A histidine sat on one of the target's helices, with polar and acidic neighbors on one side and a hydrophobic patch on the other. That was our site, on an RNA polymerase sigma factor from Bacteroidota, or possibly one domain of it. Everything I say about binding comes from computed structures and outcomes, with nothing measured.

Here is the target: MKRDHQRTDVENITDEMLVSRIVEVNDTYWFGILYDRYARIVYYKCLSFTKSVEEAQDLTHDIFVLLFAKLRTFKGQSRFSTWLYSFVYNFCVNHMQRNLNKYRQVFVPTEDFADETAEIEDEVILELKEDTLKKAMEEIDPADKMILLMKYQDDFSIKDISTTLQIGQSAAKMRLKRAKHRIMELYNKIN

And here is the starting design, a 65-residue minibinder: MSSSSSSLERILRKQRYIIALQLVVFINSDDDEDDDEKEEKLREVLDEVKTLSDETLKRIFDRIR

The binder's first helix lay across the site, running from the target's Y43 and Y44, past H61, to F31 and F68.

We began on the binder's second helix with L42W, at a leucine that only grazed the target's V65. As for this substitution, the binder ended up binding worse in the prediction. No reliable pose emerged, so I can only suggest that tryptophan was too bulky there.

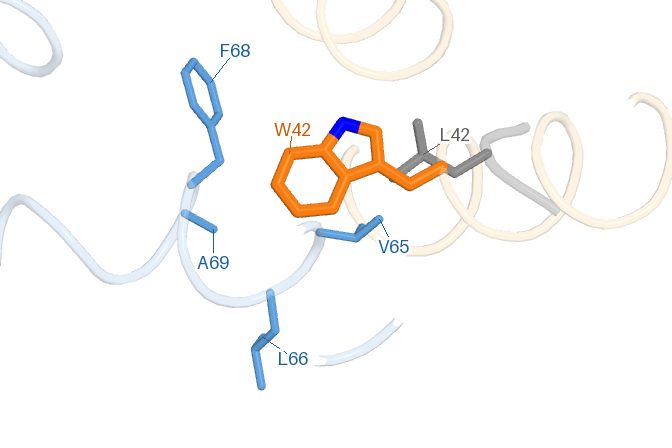
L42W beside the target's V65, L66, F68 and A69, with the old side chain gray, the new one orange and target residues blue. Only one of the repeated predictions is pictured each time, with dashes for its possible hydrogen bonds; only those that persist from model to model count as bonds in the text.

The next variant paired L12F with Q15L. The binder's L12 had rested on the target's A39 and R40, with a backbone hydrogen bond to Y35, while Q15 lay against H61 and hydrogen-bonded to the backbone of Q57. The prediction for the pair: a worse binder. Its placement was uncertain. Leucine cannot make glutamine's side-chain hydrogen bond, but either substitution could have been responsible.

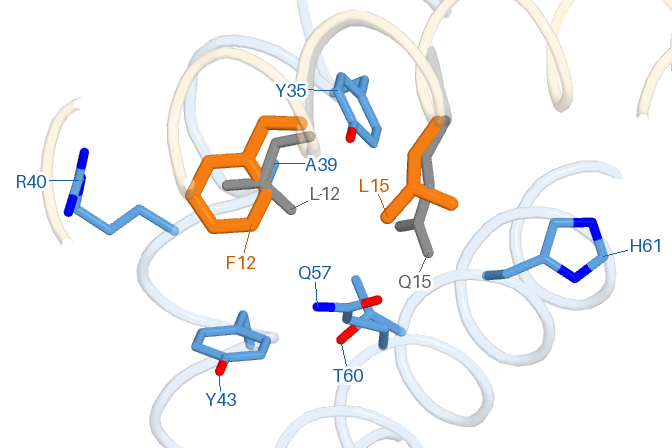
L12F and Q15L among the target's Y35, A39, R40, Q57 and H61.

L42F returned to the leucine at the edge of the target's V65. In its presence, predicted binding appeared diminished. Again there was no trustworthy pose, and with tryptophan faring similarly, I suspect a large ring fitted poorly.

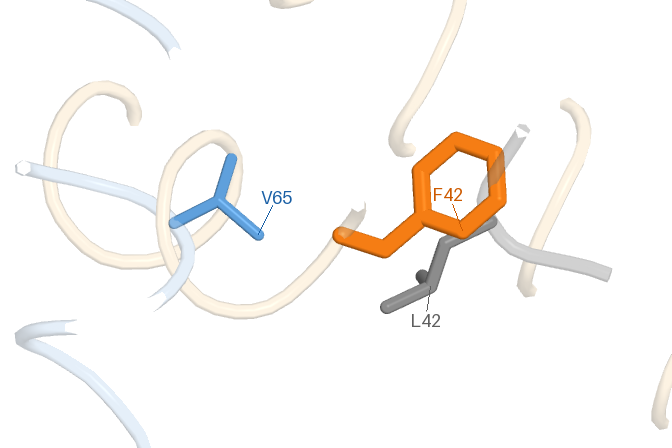
L42F near the target's V65, with the variant laid onto the parent's pose.

Then came L23I with I27R. The binder's L23 had nestled against the target's F31 and F68, and I27 against N26 and F68. Introducing the pair lowered the predicted affinity, and the binder found no convincing position. Branching near the backbone at 23 or a charge at 27 might each have disturbed this aromatic patch.

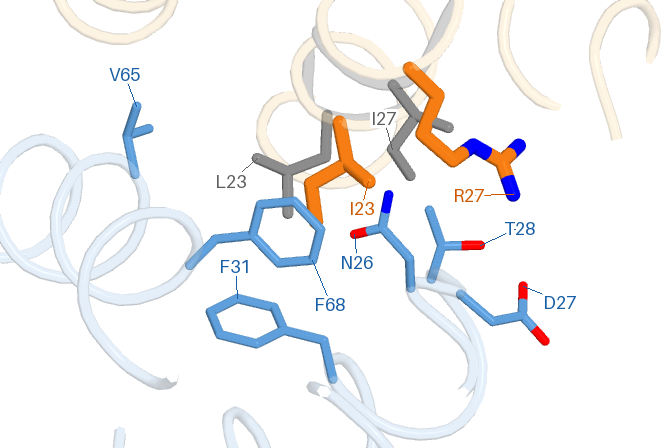
L23I and I27R by the target's N26, F31 and F68.

R63F changed an arginine on the binder's third helix that had no lasting contact with the target. This variant was predicted to engage the target less strongly than the parent sequence did. It gave no dependable pose, and the contacts don't explain why.

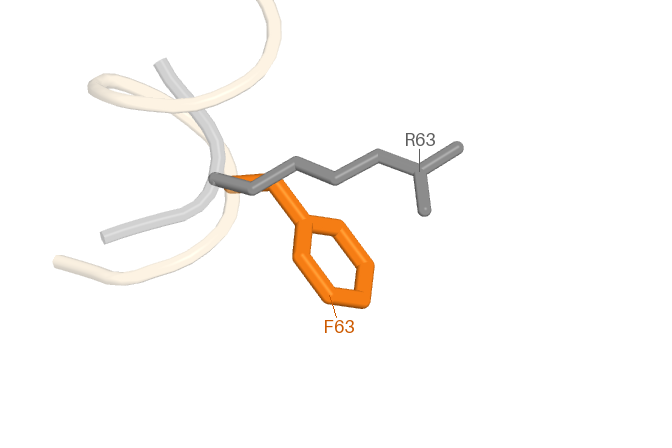
R63F, with no target residue close enough to be drawn.

Now consider L12F with I27V, changing the binder's contacts with A39 and R40 at one end of the site and with N26 and F68 at the other. Together they tended to worsen modelled binding, leaving the pose unresolved. Both variants containing F12 had now lost ground, which may mean crowding, though it was never tested alone.

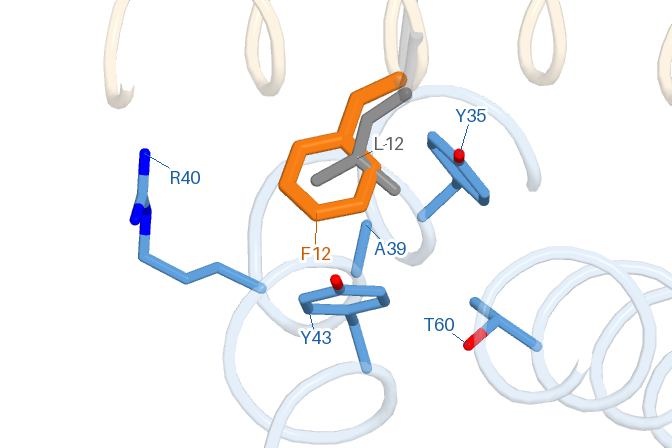
L12F near the target's Y35, A39, R40 and Y43.

A20R replaced a first-helix alanine that just brushed the target's T28. Here the binder ended up with weaker predicted binding. Without a credible pose, my guess is that a long, charged side chain suited that spot poorly.

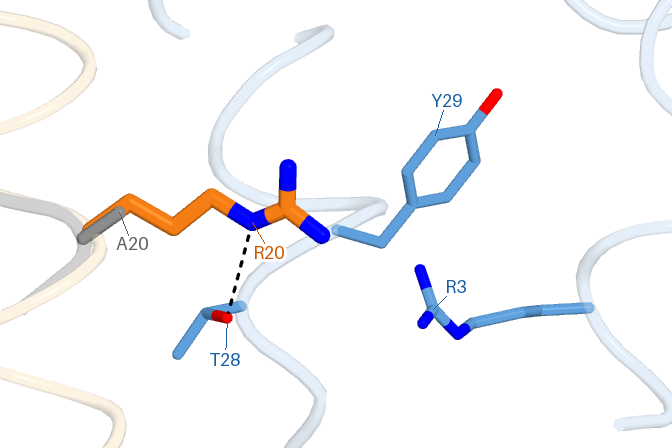
A20R beside the target's R3, T28 and Y29.

Q22G removed a binder side chain that hydrogen-bonded to the target's H61. The computed result: a worse binder, with no settled placement. Glycine cannot make that side-chain bond and tends to loosen a helix, and either could have mattered.

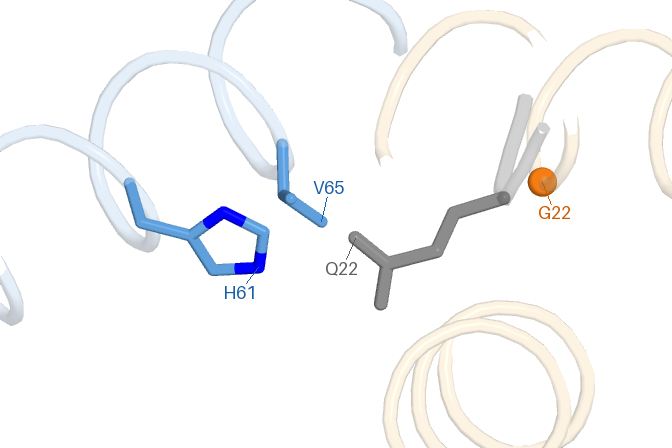
Q22G next to the target's H61 and V65.

With the starting design still the parent sequence, we came to L46K, at a second-helix leucine lying against the target's H61. In the presence of lysine, modelled binding appeared enhanced. K46 still leaned on H61 and added a salt bridge to D62, while the binder's I18 also came against H61. Lysine's hydrocarbon stem could plausibly stand in for leucine while its tip reached the acid. This variant became the parent sequence.

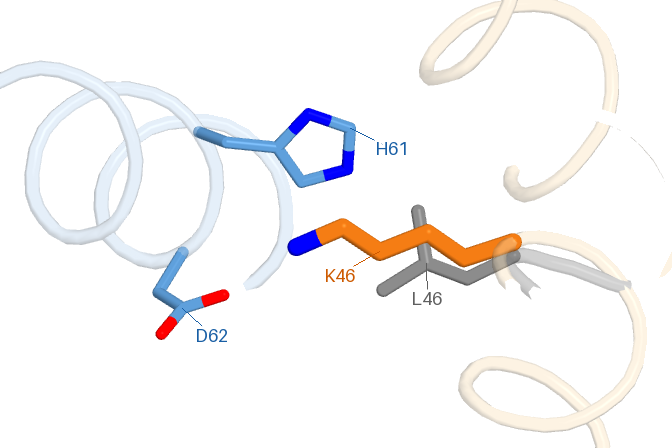
L46K with the target's H61 and D62.

Next, L42H came with R65Y. The binder's L42 still skimmed the target's V65, and its terminal R65 rested on Y29. Introducing these two lowered the expected affinity. Yet H42 packed on V65, and Y65 lay against T28 and Y29, hydrogen-bonding to T28 and to the backbone of both. Those contacts don't explain the decline, although this was another ring at 42. We kept the parent.

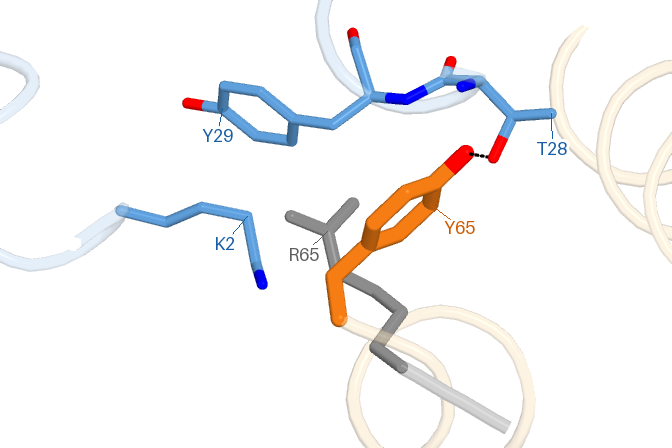
R65Y near the target's K2, T28 and Y29.

K46Y replaced the lysine that touched the target's H61 and paired with D62. The variant was predicted to engage the target about as strongly as the parent sequence did. Tyrosine stayed against H61, but the salt bridge and the I18 contact disappeared. So the charge was apparently dispensable, and a long side chain with a polar tip may have been what counted. Lysine stayed.

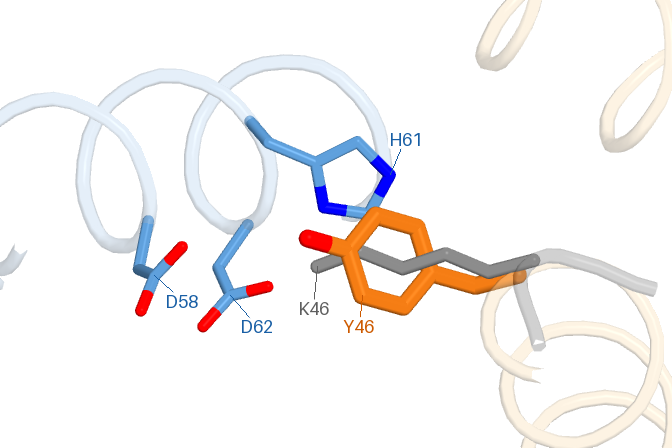
K46Y among the target's D58, H61 and D62.

Consider A20R again, beside the target's T28, now joined by L23A at the leucine covering F31 and F68. This pair greatly worsened predicted binding, and no believable pose remained. Alanine probably left the aromatic patch uncovered, but A20R had already done poorly alone, so I can't assign the whole loss to L23A.

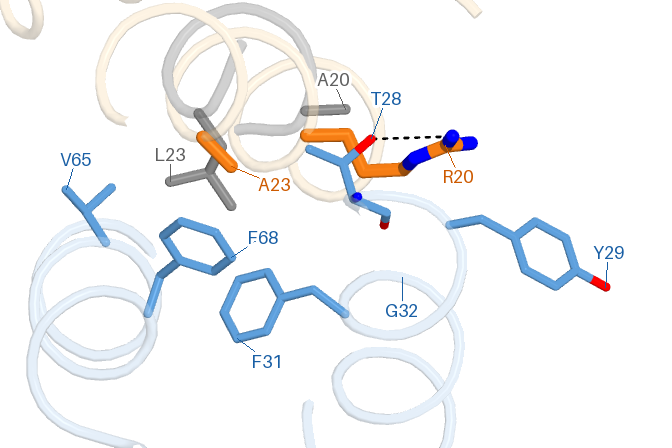
L23A and A20R by the target's T28, Y29, F31 and F68.

R16H altered a first-helix arginine that lay along the target's G32, Y35 and D36, with a hydrogen bond to the G32 backbone and a salt bridge to D36. With histidine, the binder ended up binding about as well as before in the model. H16 packed on G32 and Y35 and hydrogen-bonded to D36, which seemingly sufficed. The parent was unchanged.

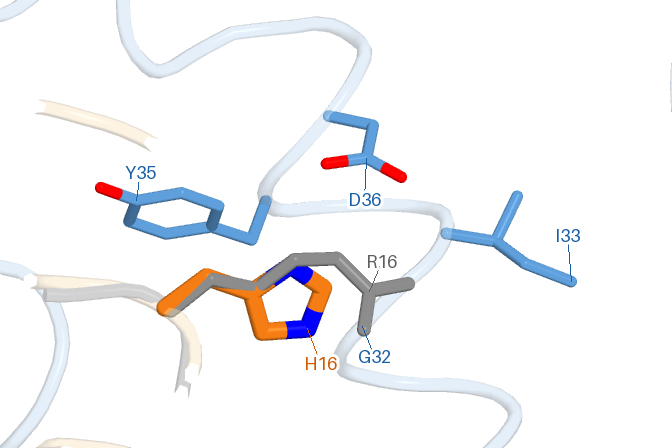
R16H against the target's G32, Y35 and D36.

F26I swapped out a binder ring that rested on the target's F68. The prediction: essentially no change in binding. Isoleucine left F68 and only just reached V65, suggesting that the ring contact contributed little. We retained phenylalanine.

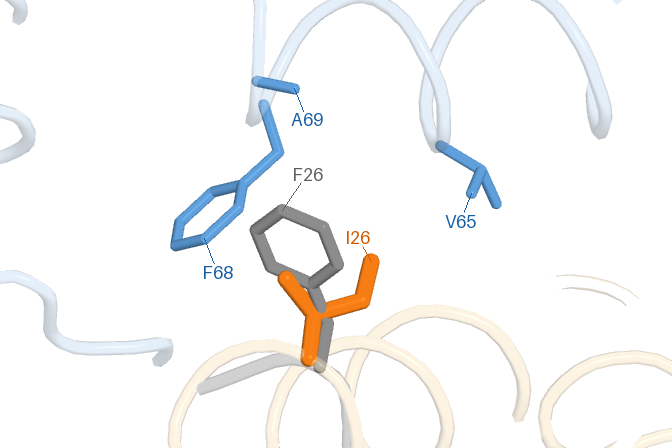
F26I near the target's V65, F68 and A69.

R16K revisited the arginine that bonded to the target's G32 backbone and D36. In the presence of this substitution, computed binding appeared enhanced. K16 kept the salt bridge and the packing on G32, Y35 and D36, and the binder's L8 gained contact with R40. Like histidine, lysine gave up the G32 hydrogen bond, but it held on to a full charge, perhaps with an easier fit than arginine. It joined K46 in the parent sequence.

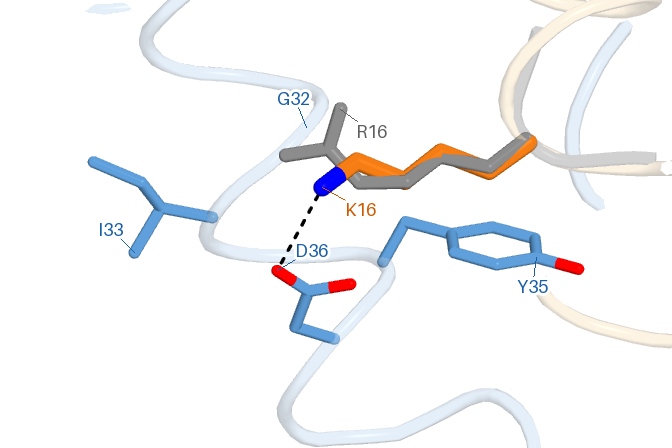
R16K alongside the target's G32, Y35 and D36.

Then L8E came with R65Q. The binder's L8 lay on the target's R40, Y43 and Y44, and in this parent R65 sat near the target's R3, positive against positive. Introducing both raised the predicted affinity. E8 kept the tyrosine packing, formed a salt bridge with R40 and hydrogen-bonded to Y44. Q65 hydrogen-bonded to T28 and rested on Y29, and the binder's A20 settled against T28. Better charge matching at both ends is a reasonable reading, though neither substitution was tested alone. Both were kept.

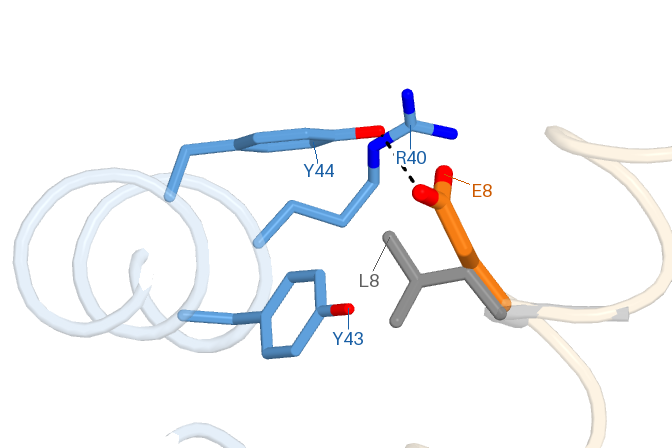
L8E with the target's R40, Y43 and Y44.

That gave the best design overall, carrying L8E, R16K, L46K and R65Q. It had a confidently modelled interface and was predicted to bind far better than the start.

Here is its sequence: MSSSSSSEERILRKQKYIIALQLVVFINSDDDEDDDEKEEKLREVKDEVKTLSDETLKRIFDRIQ

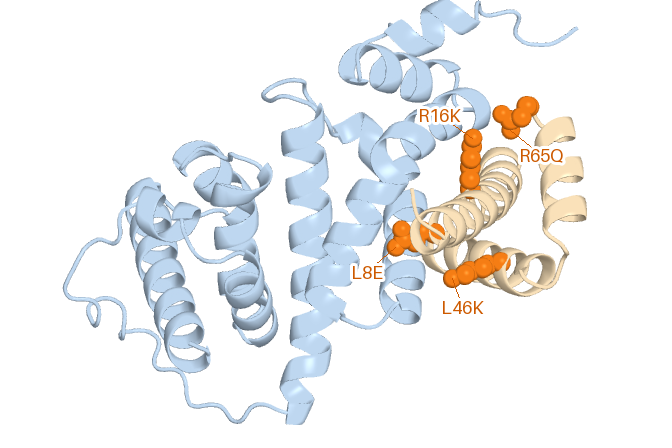
The final complex, with the target pale blue, the binder pale orange and side chains that differ from the start as orange spheres.

So what did this target want? The predictions favored a helix with hydrophobic anchors and polar partners for the charges around them. The binder's L12 sat on A39 and R40, I19 on Y35, H61 and V65, and L23 and I27 on the patch around F68. Q15 bonded to the Q57 backbone and Q22 to H61, while I11 and I18 added packing on those same target residues.

The favored partners were lysine at 16 for the target's D36 and, as a pair, glutamate at 8 for R40 and neutral glutamine at 65 near R3 and T28. Position 46 did well with lysine or tyrosine against H61, and its salt bridge to D62 was absent from the final model. Position 26 tolerated isoleucine.

The predictions argued against large rings at 42, arginine at 20, glycine at 22 and phenylalanine at 63. They also counseled caution at 12, 15, 23 and 27, although those were only ever changed in pairs.